The target is a thioesterase domain-containing protein from Halioxenophilus aromaticivorans; the sequence used here may be just one domain of it.

Target sequence: MVVGVVEDWFSEALNWSFQEMHLEHKLGVPTVSIECQFQSACRIGDTIDFSLTLAHLGNSSCTVHIVAQCQDRPVFDTKNILVLTELSAEALVSRPFPESYREKMKPYLEG

Starting binder, a 70-residue minibinder: GDEEVIEVVKKMLENPEEGSLTITDDFPDGRSKLVFKDKDGEVLVEKDFEASPELRDRILRIIFDRYIRR

Co-folded model of the target and the binder:
């Protein structure tokens, strides 16, 4: 679910599918840290809303902030740190986000 | 291994309160660390395991099944 939200965001908001990233660019965006805060469960019949923002955008990394709410109650809140990396490296080798994609990411920054 | 980590997560969620779960990868060693904290930030569980995107997905699905129904 949360992984699918991030993948959908890359594809739809950035026009940069994971398939294109992996196969054409030889890059990936492994998650290096997840912090999940959970508060309450949804009730039967509740509508679940997801929102996605960026808590941080660095040269080679970003922090994706995903909030799930049922009606007006918070259900959980996650912050995922992603690092753009070369797929061929034996160790994690980061790469800066290409400028065209970085520009598409900026509108999602919080604040 | 992986099943030991899954059992830890399941046990912690039997009585869910407000809290947090952090999973951080140590790329040079290929290890991950799971830290479960209560609402006050006190560490309740700290567990090291072999890094695995598949295990991380399993952990998240267990949490989401507990808190979100589709």
């Amino acid at each position: 679910m949360v992984v699918g939200v991030v993948e959908d965001w890359f594809s739809e908001a950035l026009n940069w599918s994971f398939q294109e990233m992996h196969l054409e660019h030889k890059l990936g965006v492994p998650t290096v840290s997840i912090e999940c805060q959970f508060q309450s469960a949804c009730r039967i019949g509740d509508t679940i809303d997801f929102s996605l923002t960026l808590a941080h955008l660095g040269n080679s990394s970003c922090t994706v902030h995903i909030v799930a709410q049922c009606q007006d109650r918070p259900v959980f809140d996650t912050k995922n740190i992603l690092v753009l990396t070369e797929l061929s490296a034996e160790a994690l080798v980061s790469r800066p986000f290409p400028e065209s994609y970085r520009e598409k990411m900026k509108p999602y920054l919080e604040g | 291994g992986d099943e030991e980590v899954i059992e830890v997560v399941k046990k912690m969620l039997e009585n869910p309160e407000e809290g947090s779960l952090t999973i951080t990868d140590d790329f040079p060693d290929g290890r991950s660390k799971l830290v479960f904290k209560d609402k006050d930030g006190e560490v309740l569980v700290e567990k090291d395991f072999e890094a695995s995107p598949e295990l991380r997905d399993r952990i998240l699905r267990i949490i989401f099944d507990r808190y979100i129904r589709r």

The site centres on a target strand running from V32 to F38 and the loop after it, Q39 to I44. Nearby, the target's M1, V2, I48, F50, V75 and F76 form a hydrophobic patch. The binder's first strand pairs with the target strand through backbone hydrogen bonds from G19, L21, I23 and D25, while its second helix lays F64, Y67 and I68 across the patch and loop.

All structures and binding effects described here are predicted by computation, and none has been measured in a laboratory. Each design changes the baseline, meaning the best binder so far.

## Design 1: L13R, L21E, F27M

With L13R, L21E and F27M, the modelled interface deteriorates. The binder can no longer be placed reliably. In the baseline, L13 rests against target F38, L21 pairs with target C36, and F27 covers target V32 and L92. Putting charges in place of two leucines plausibly disrupts hydrophobic packing, although no single change can be blamed.

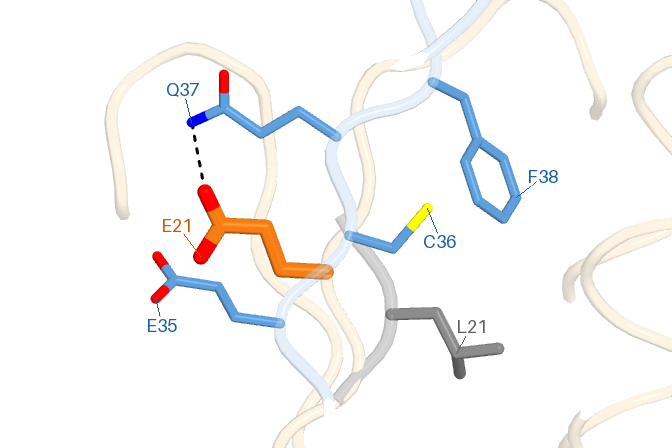
L21E near target E35 to F38, with the old side chain gray, the new one orange and target residues blue. In every panel, a dashed line is a polar contact in that particular model; the discussion ignores those that don't recur across predictions.

## Design 2: T22Y

T22Y, in the first strand, is disfavored by the calculation. T22 only brushes target S33, I34 and E35, yet with tyrosine the binding position becomes uncertain. Those light contacts do not explain the result, though threonine's branched side chain is well suited to strands.

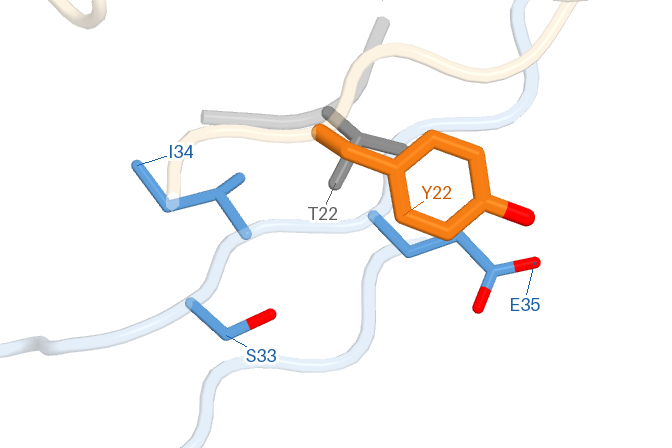
T22Y beside target S33, I34 and E35.

## Design 3: S20D, L21M, F64E

Combining S20D, L21M and F64E gives a poorer predicted binder. No dependable complex emerges. In the baseline, S20 touches target Q37, L21 pairs with C36, and F64 lies against target M1, V2 and F76. With both strand and helix altered, the cause cannot be located.

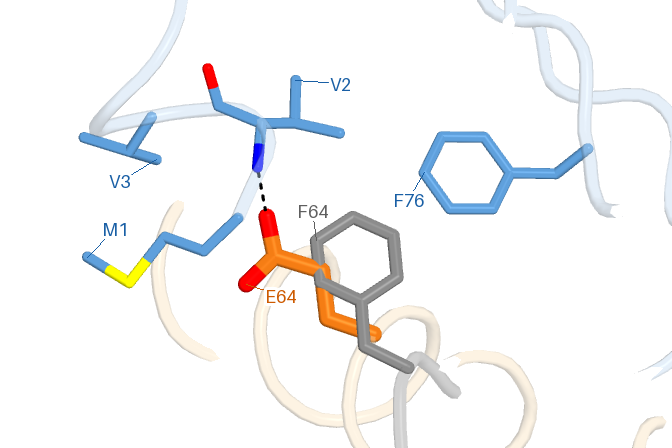
F64E near target M1, V2, V3 and F76.

## Design 4: R69N

R69N is predicted to be harmless but brings no gain, so it is not kept. R69, in the binder's tail, grazes target I44, and asparagine makes no lasting contact. The long, positive side chain seems to contribute little here.

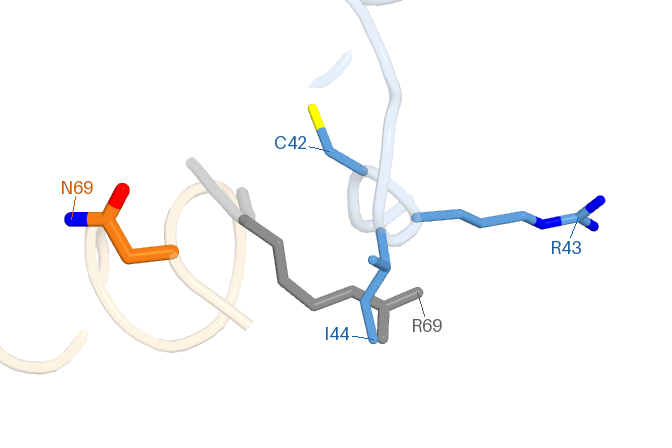
R69N near target C42, R43 and I44.

## Design 5: F64E

With F64E alone, the modelled interface improves, and this becomes the baseline. Glutamate keeps the phenylalanine's contacts with target M1, V2 and F76 and adds a hydrogen bond to the V2 backbone. V2 begins a helix, where backbone NH groups lack partners, so the carboxylate probably caps that helix while the side chain's carbons maintain the packing. The setback in design 3 evidently involved the strand changes.

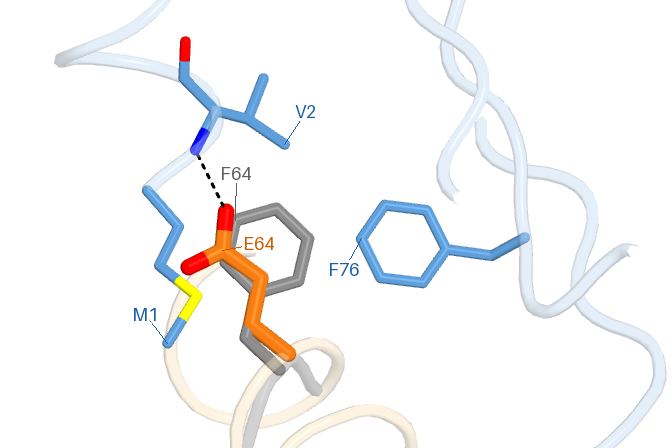
F64E with target M1, V2 and F76.

## Design 6: L21I, D25N

The pair L21I and D25N is inferior by the score. The model cannot settle on a bound arrangement. Both positions lie in the pairing strand, where L21 bonds to the backbone of target C36 and D25 to that of V32. The substitutions are chemically modest, and the old contacts offer no clear explanation.

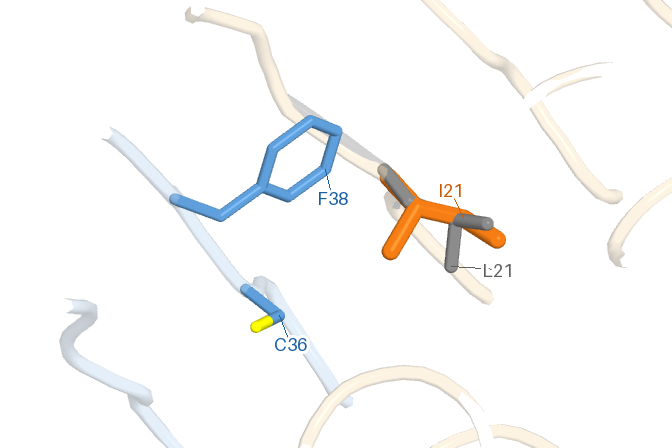
L21I near target C36 and F38.

## Design 7: R56Q, I68L

R56Q with I68L leaves the modelled interface about as good as before, and the baseline stays. Q56 still touches target I34 but lacks the arginine's hydrogen bond to the T31 backbone. L68 retains target I48 and F76, trading F50 for M1. The binder's R69 and R70 also pick up target C42 and M1, so gains and losses may cancel.

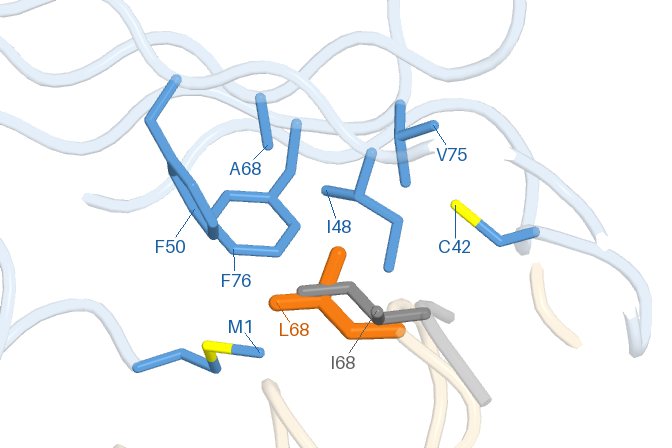
I68L among target M1, I48, F50, V75 and F76.

## Design 8: L21I, I63V, I68L

Together, L21I, I63V and I68L are favored by the calculation, and all three are carried forward. I21 keeps its backbone bond to target C36 and now also nestles against that residue, while the smaller V63 draws back from it. L68 reaches target M1 without giving up I48, F50 or F76. Isoleucine suits strands and leucine suits helices, which may help, but the credit belongs to the set.

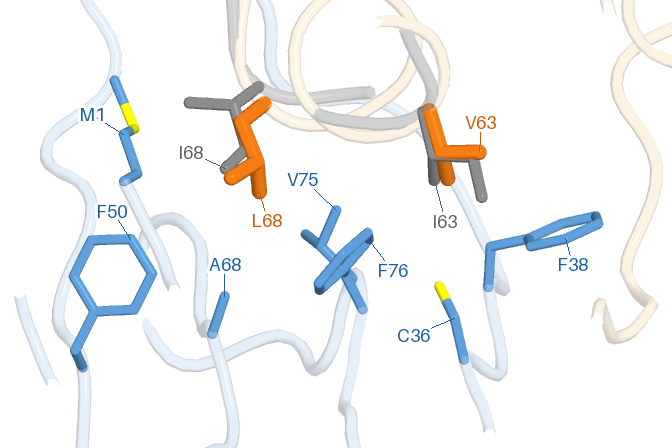
I68L and I63V near target M1, C36, F38, F50 and F76.

## Design 9: G19I, I23M, V63K

G19I, I23M and V63K yield a much poorer predicted binder. No trustworthy placement is found. G19 and I23 normally pair with target F38 and I34, and V63 sits lightly beside C36 and F38. A bulky residue replacing glycine could crowd the pairing, and lysine brings charge into greasy surroundings; any of the three changes may contribute.

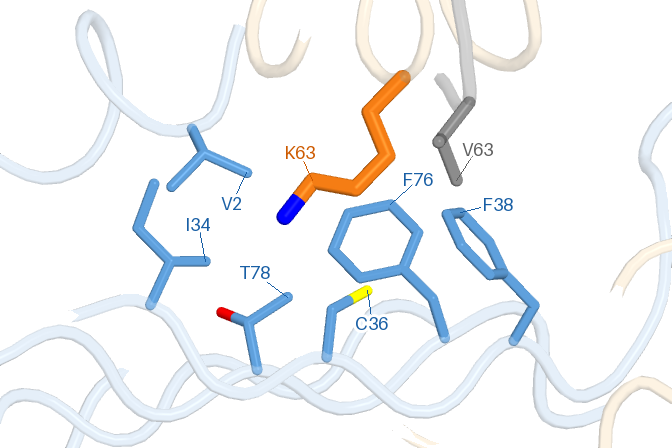
V63K near target I34, C36, F38 and F76.

## Design 10: D25N

On this baseline, D25N is predicted to be harmful. Asparagine preserves the contacts with target V32 and adds a hydrogen bond to the T31 backbone. Further along the strand, however, binder T22 loses target E35, and binder T24 loses its hydrogen bond to S33. These losses may outweigh the new bond, so it pays to look beyond the changed residue.

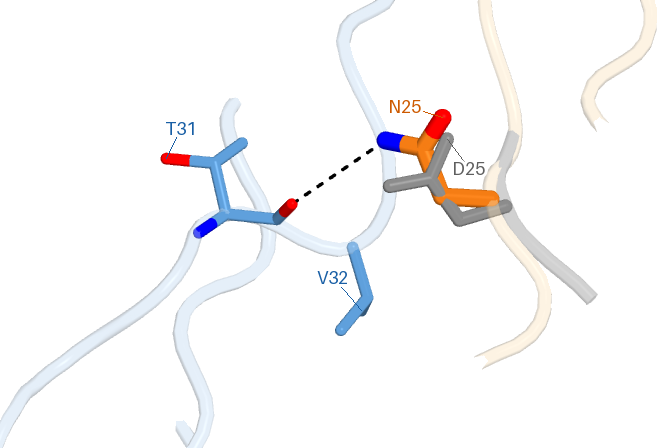
D25N with target T31 and V32.

## Design 11: Y67R

When Y67R is introduced, the modelled interface deteriorates. The tyrosine spans target F38, S40, A41 and F76. Arginine keeps F38 and the backbone bond to C42, and gains a hydrogen bond to the Q39 backbone, but lets go of the rest. A broad ring appears to fill this space better than a flexible, charged chain.

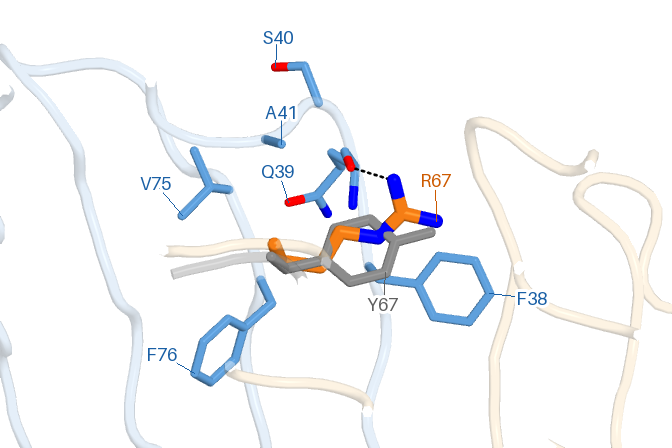
Y67R among target F38, Q39, S40, A41 and F76.

## Design 12: S20I

S20I is inferior by the score. Isoleucine touches target E35 as well as the serine's partner, Q37. Meanwhile binder T22 loses E35, and Y67 shifts from target S40 to Q39. The added hydrophobic bulk lies between polar side chains and may simply displace an existing contact.

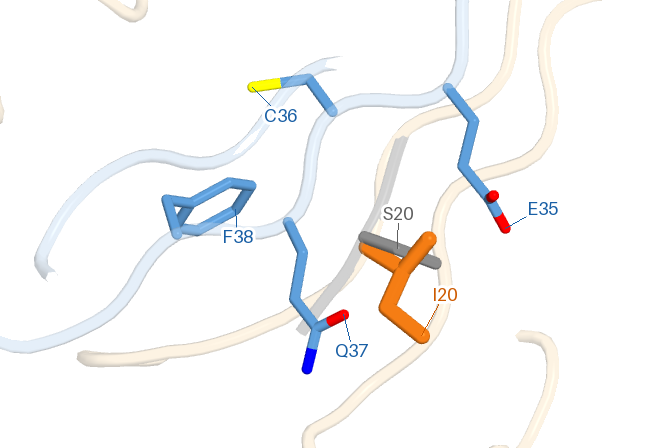
S20I beside target E35 to F38.

## Design 13: R56Q, R69N

R56Q combined with R69N makes a better predicted binder, which becomes the baseline. Q56 keeps target I34 but releases T31, and N69 only skims I44. Binder P16 gains target A41, while T22 and T24 lose their links to E35 and S33. Each change appeared earlier in a neutral design, and the contacts do not readily explain the gain. Those T22 and T24 links are evidently not essential.

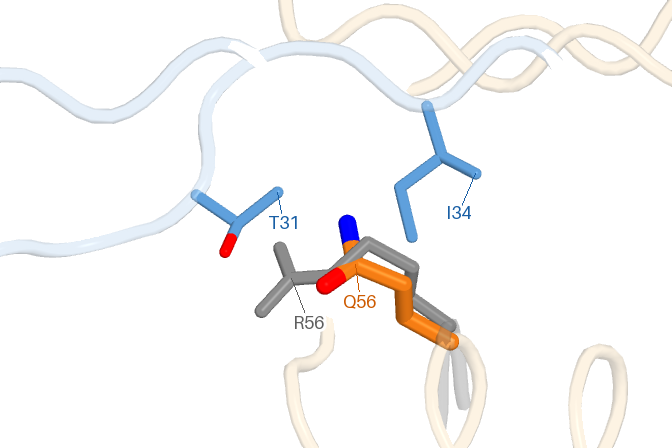
R56Q near target T31 and I34.

## Design 14: D25N

Applied to the new baseline, D25N is predicted to be helpful and is kept. N25 again bonds to the backbone of target T31 while pairing with V32. This time binder F27 gains target P30 and T31, and L60 moves from V2 to I34.

Why does this differ from design 10? There, R56 in the baseline already bonded to T31, and its positive charge may have favored a nearby aspartate. With Q56, asparagine can take over that backbone partner. This is an inference, but the value of the change clearly depends on the rest of the binder.

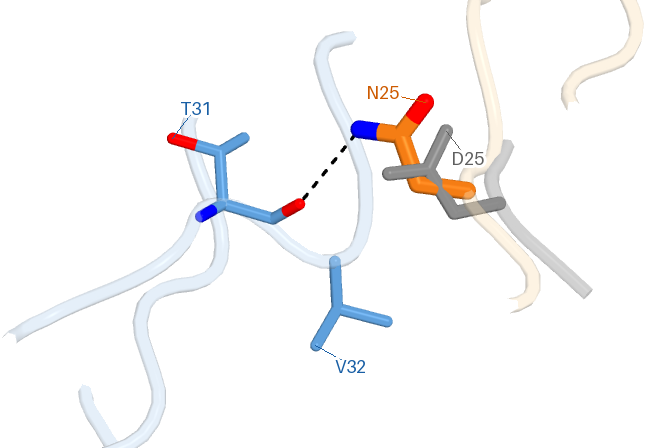
D25N next to target T31 and V32.

## Design 15: E64D, Y67H

E64D with Y67H is strongly disfavored by the calculation. The shorter D64 hydrogen-bonds to the backbones of target M1 and V2, but no longer lies against V2 or F76. H67 retains F38, F76 and the C42 backbone bond while losing S40, A41 and V75. Both side chains shrink, and the extra hydrogen bond apparently cannot repay the lost packing.

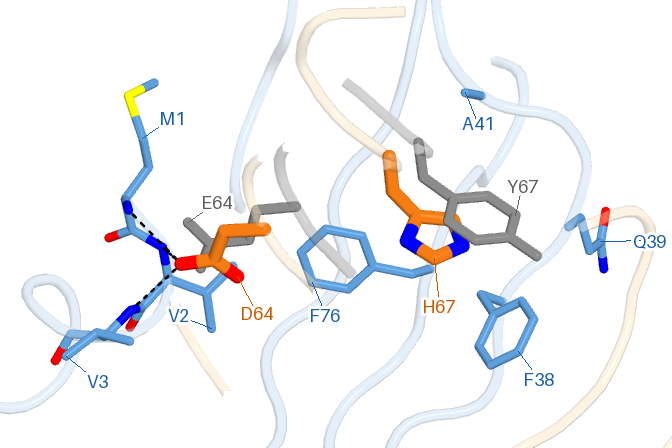
Y67H and E64D near target M1, V2, F38, A41 and F76.

## Design 16: T24L, F27N, R66W

After T24L, F27N and R66W, the modelled interface deteriorates sharply. Positions 24 and 66 remain marginal contacts despite their larger side chains. N27 abandons target P30, T31, V32 and L92, all of which the phenylalanine covered, and binder L13 and P16 lose target F38 and A41. Removing the ring is the likeliest cause, though it is not tested alone.

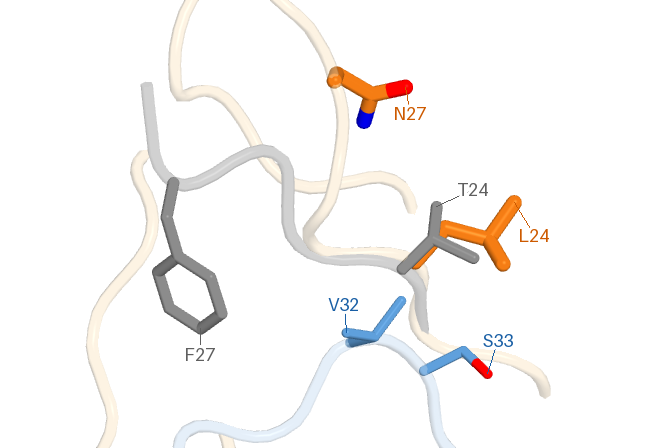
F27N and T24L near target V32 and S33, with the old binder laid onto the new pose.

## Design 17: E17S, I21V, L60H

The trio E17S, I21V and L60H is far inferior by the score. S17 stays peripheral, and V21 keeps target C36 and F38. H60 leaves target I34 for V2, while binder L13, P16 and F27 lose target F38, A41 and T31, respectively. A polar ring may fit poorly beside I34, and the smaller valine may loosen the surrounding packing.

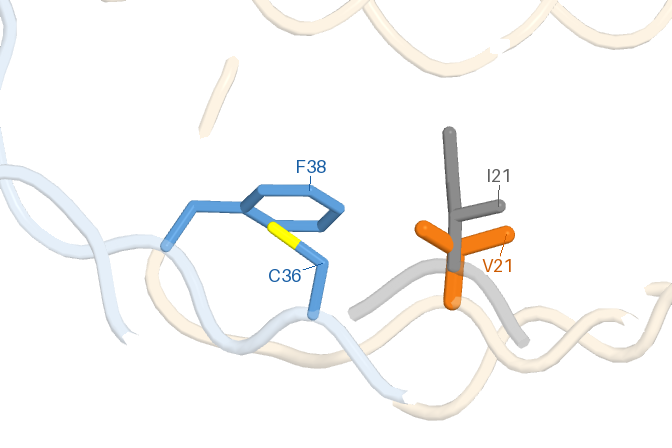
I21V with target C36 and F38.

## Design 18: P16H, L60I

P16H and L60I together are favored by the calculation, and both join the baseline. I60 preserves a hydrophobic contact with target I34, and binder Q56 now touches T31. H16 gives up the proline's contact with target A41 and just brushes F38. A snugger fit near I34 is possible, but the contacts change little and cannot show which substitution matters.

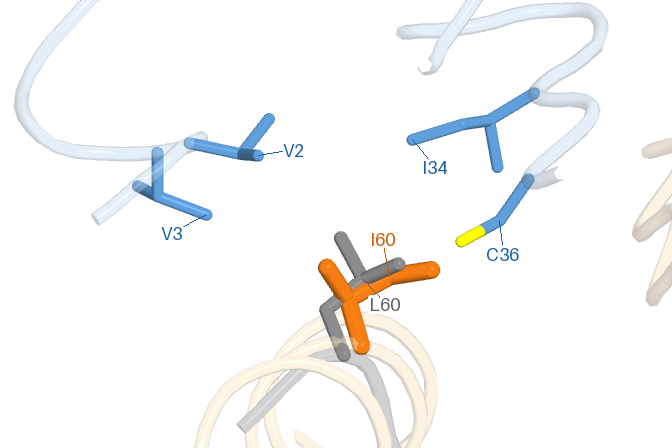
L60I near target V2, V3, I34 and C36.

## Design 19: F36I, E64A, Y67F

F36I, E64A and Y67F produce a poorer predicted binder. Binder I36 no longer reaches target F38. A64 touches M1 and F76 but loses V2 and its hydrogen bond. F67 stays along the target loop while leaving V75 and F76. New contacts, including a backbone bond from binder E17 to target S40, apparently do not compensate.

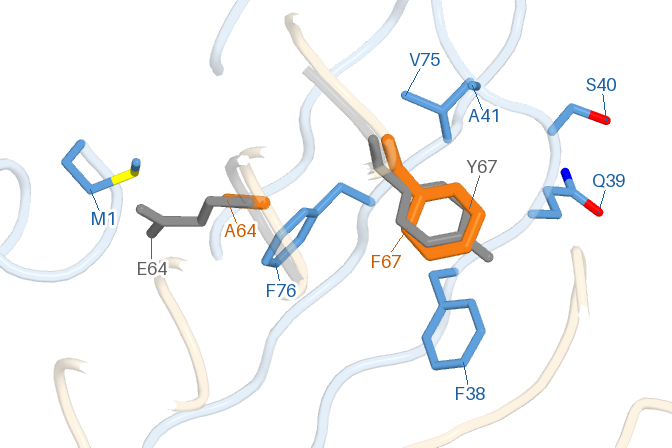
Y67F and E64A near target M1, F38, S40, A41, V75 and F76.

## The resulting binder

The best overall is design 18, a far better predicted binder than the start, with a confidently modelled interface. It carries P16H, L21I, D25N, R56Q, L60I, I63V, E64 in place of F64, I68L and R69N.

Final sequence: GDEEVIEVVKKMLENHEEGSITITNDFPDGRSKLVFKDKDGEVLVEKDFEASPELQDRIIRIVEDRYLNR

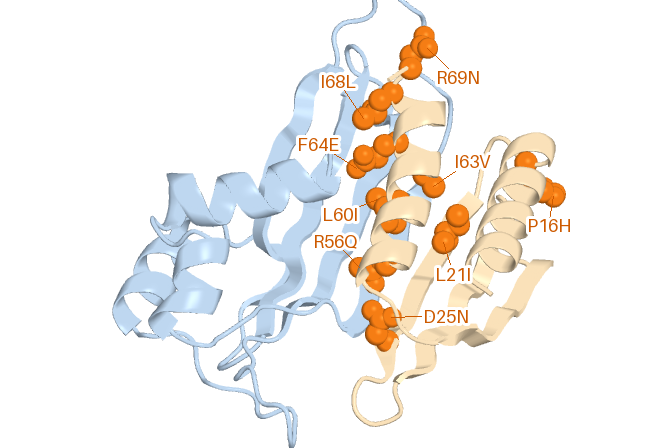
The final complex, with the target pale blue, the binder pale orange and side chains that differ from the start as orange spheres.

## What this target wants

The predictions favor an intact strand pairing, with binder G19, I21, I23 and N25 bonded to target F38, C36, I34 and V32. Between them, small polar S20 and T22 fare better than the bulkier replacements tried. Asparagine at 25 adds a bond to target T31, but is favored only once R56Q and R69N are present.

Around the strand, the favored designs keep hydrophobic cover: L13 and F36 against target F38, F27 over V32 and L92, I60 against I34, and V63 beside C36. On the helix, they use glutamate at 64 to both touch and hydrogen-bond to the target's N-terminus, tyrosine at 67 to bridge the loop and F76, and leucine at 68 against I48, F50 and F76.

The calculations argue against sets of changes that put charged or polar groups at those hydrophobic positions, add bulk at 19, or shorten the side chains at 64 and 67. They also suggest that a new hydrogen bond is seldom worth the loss of existing packing.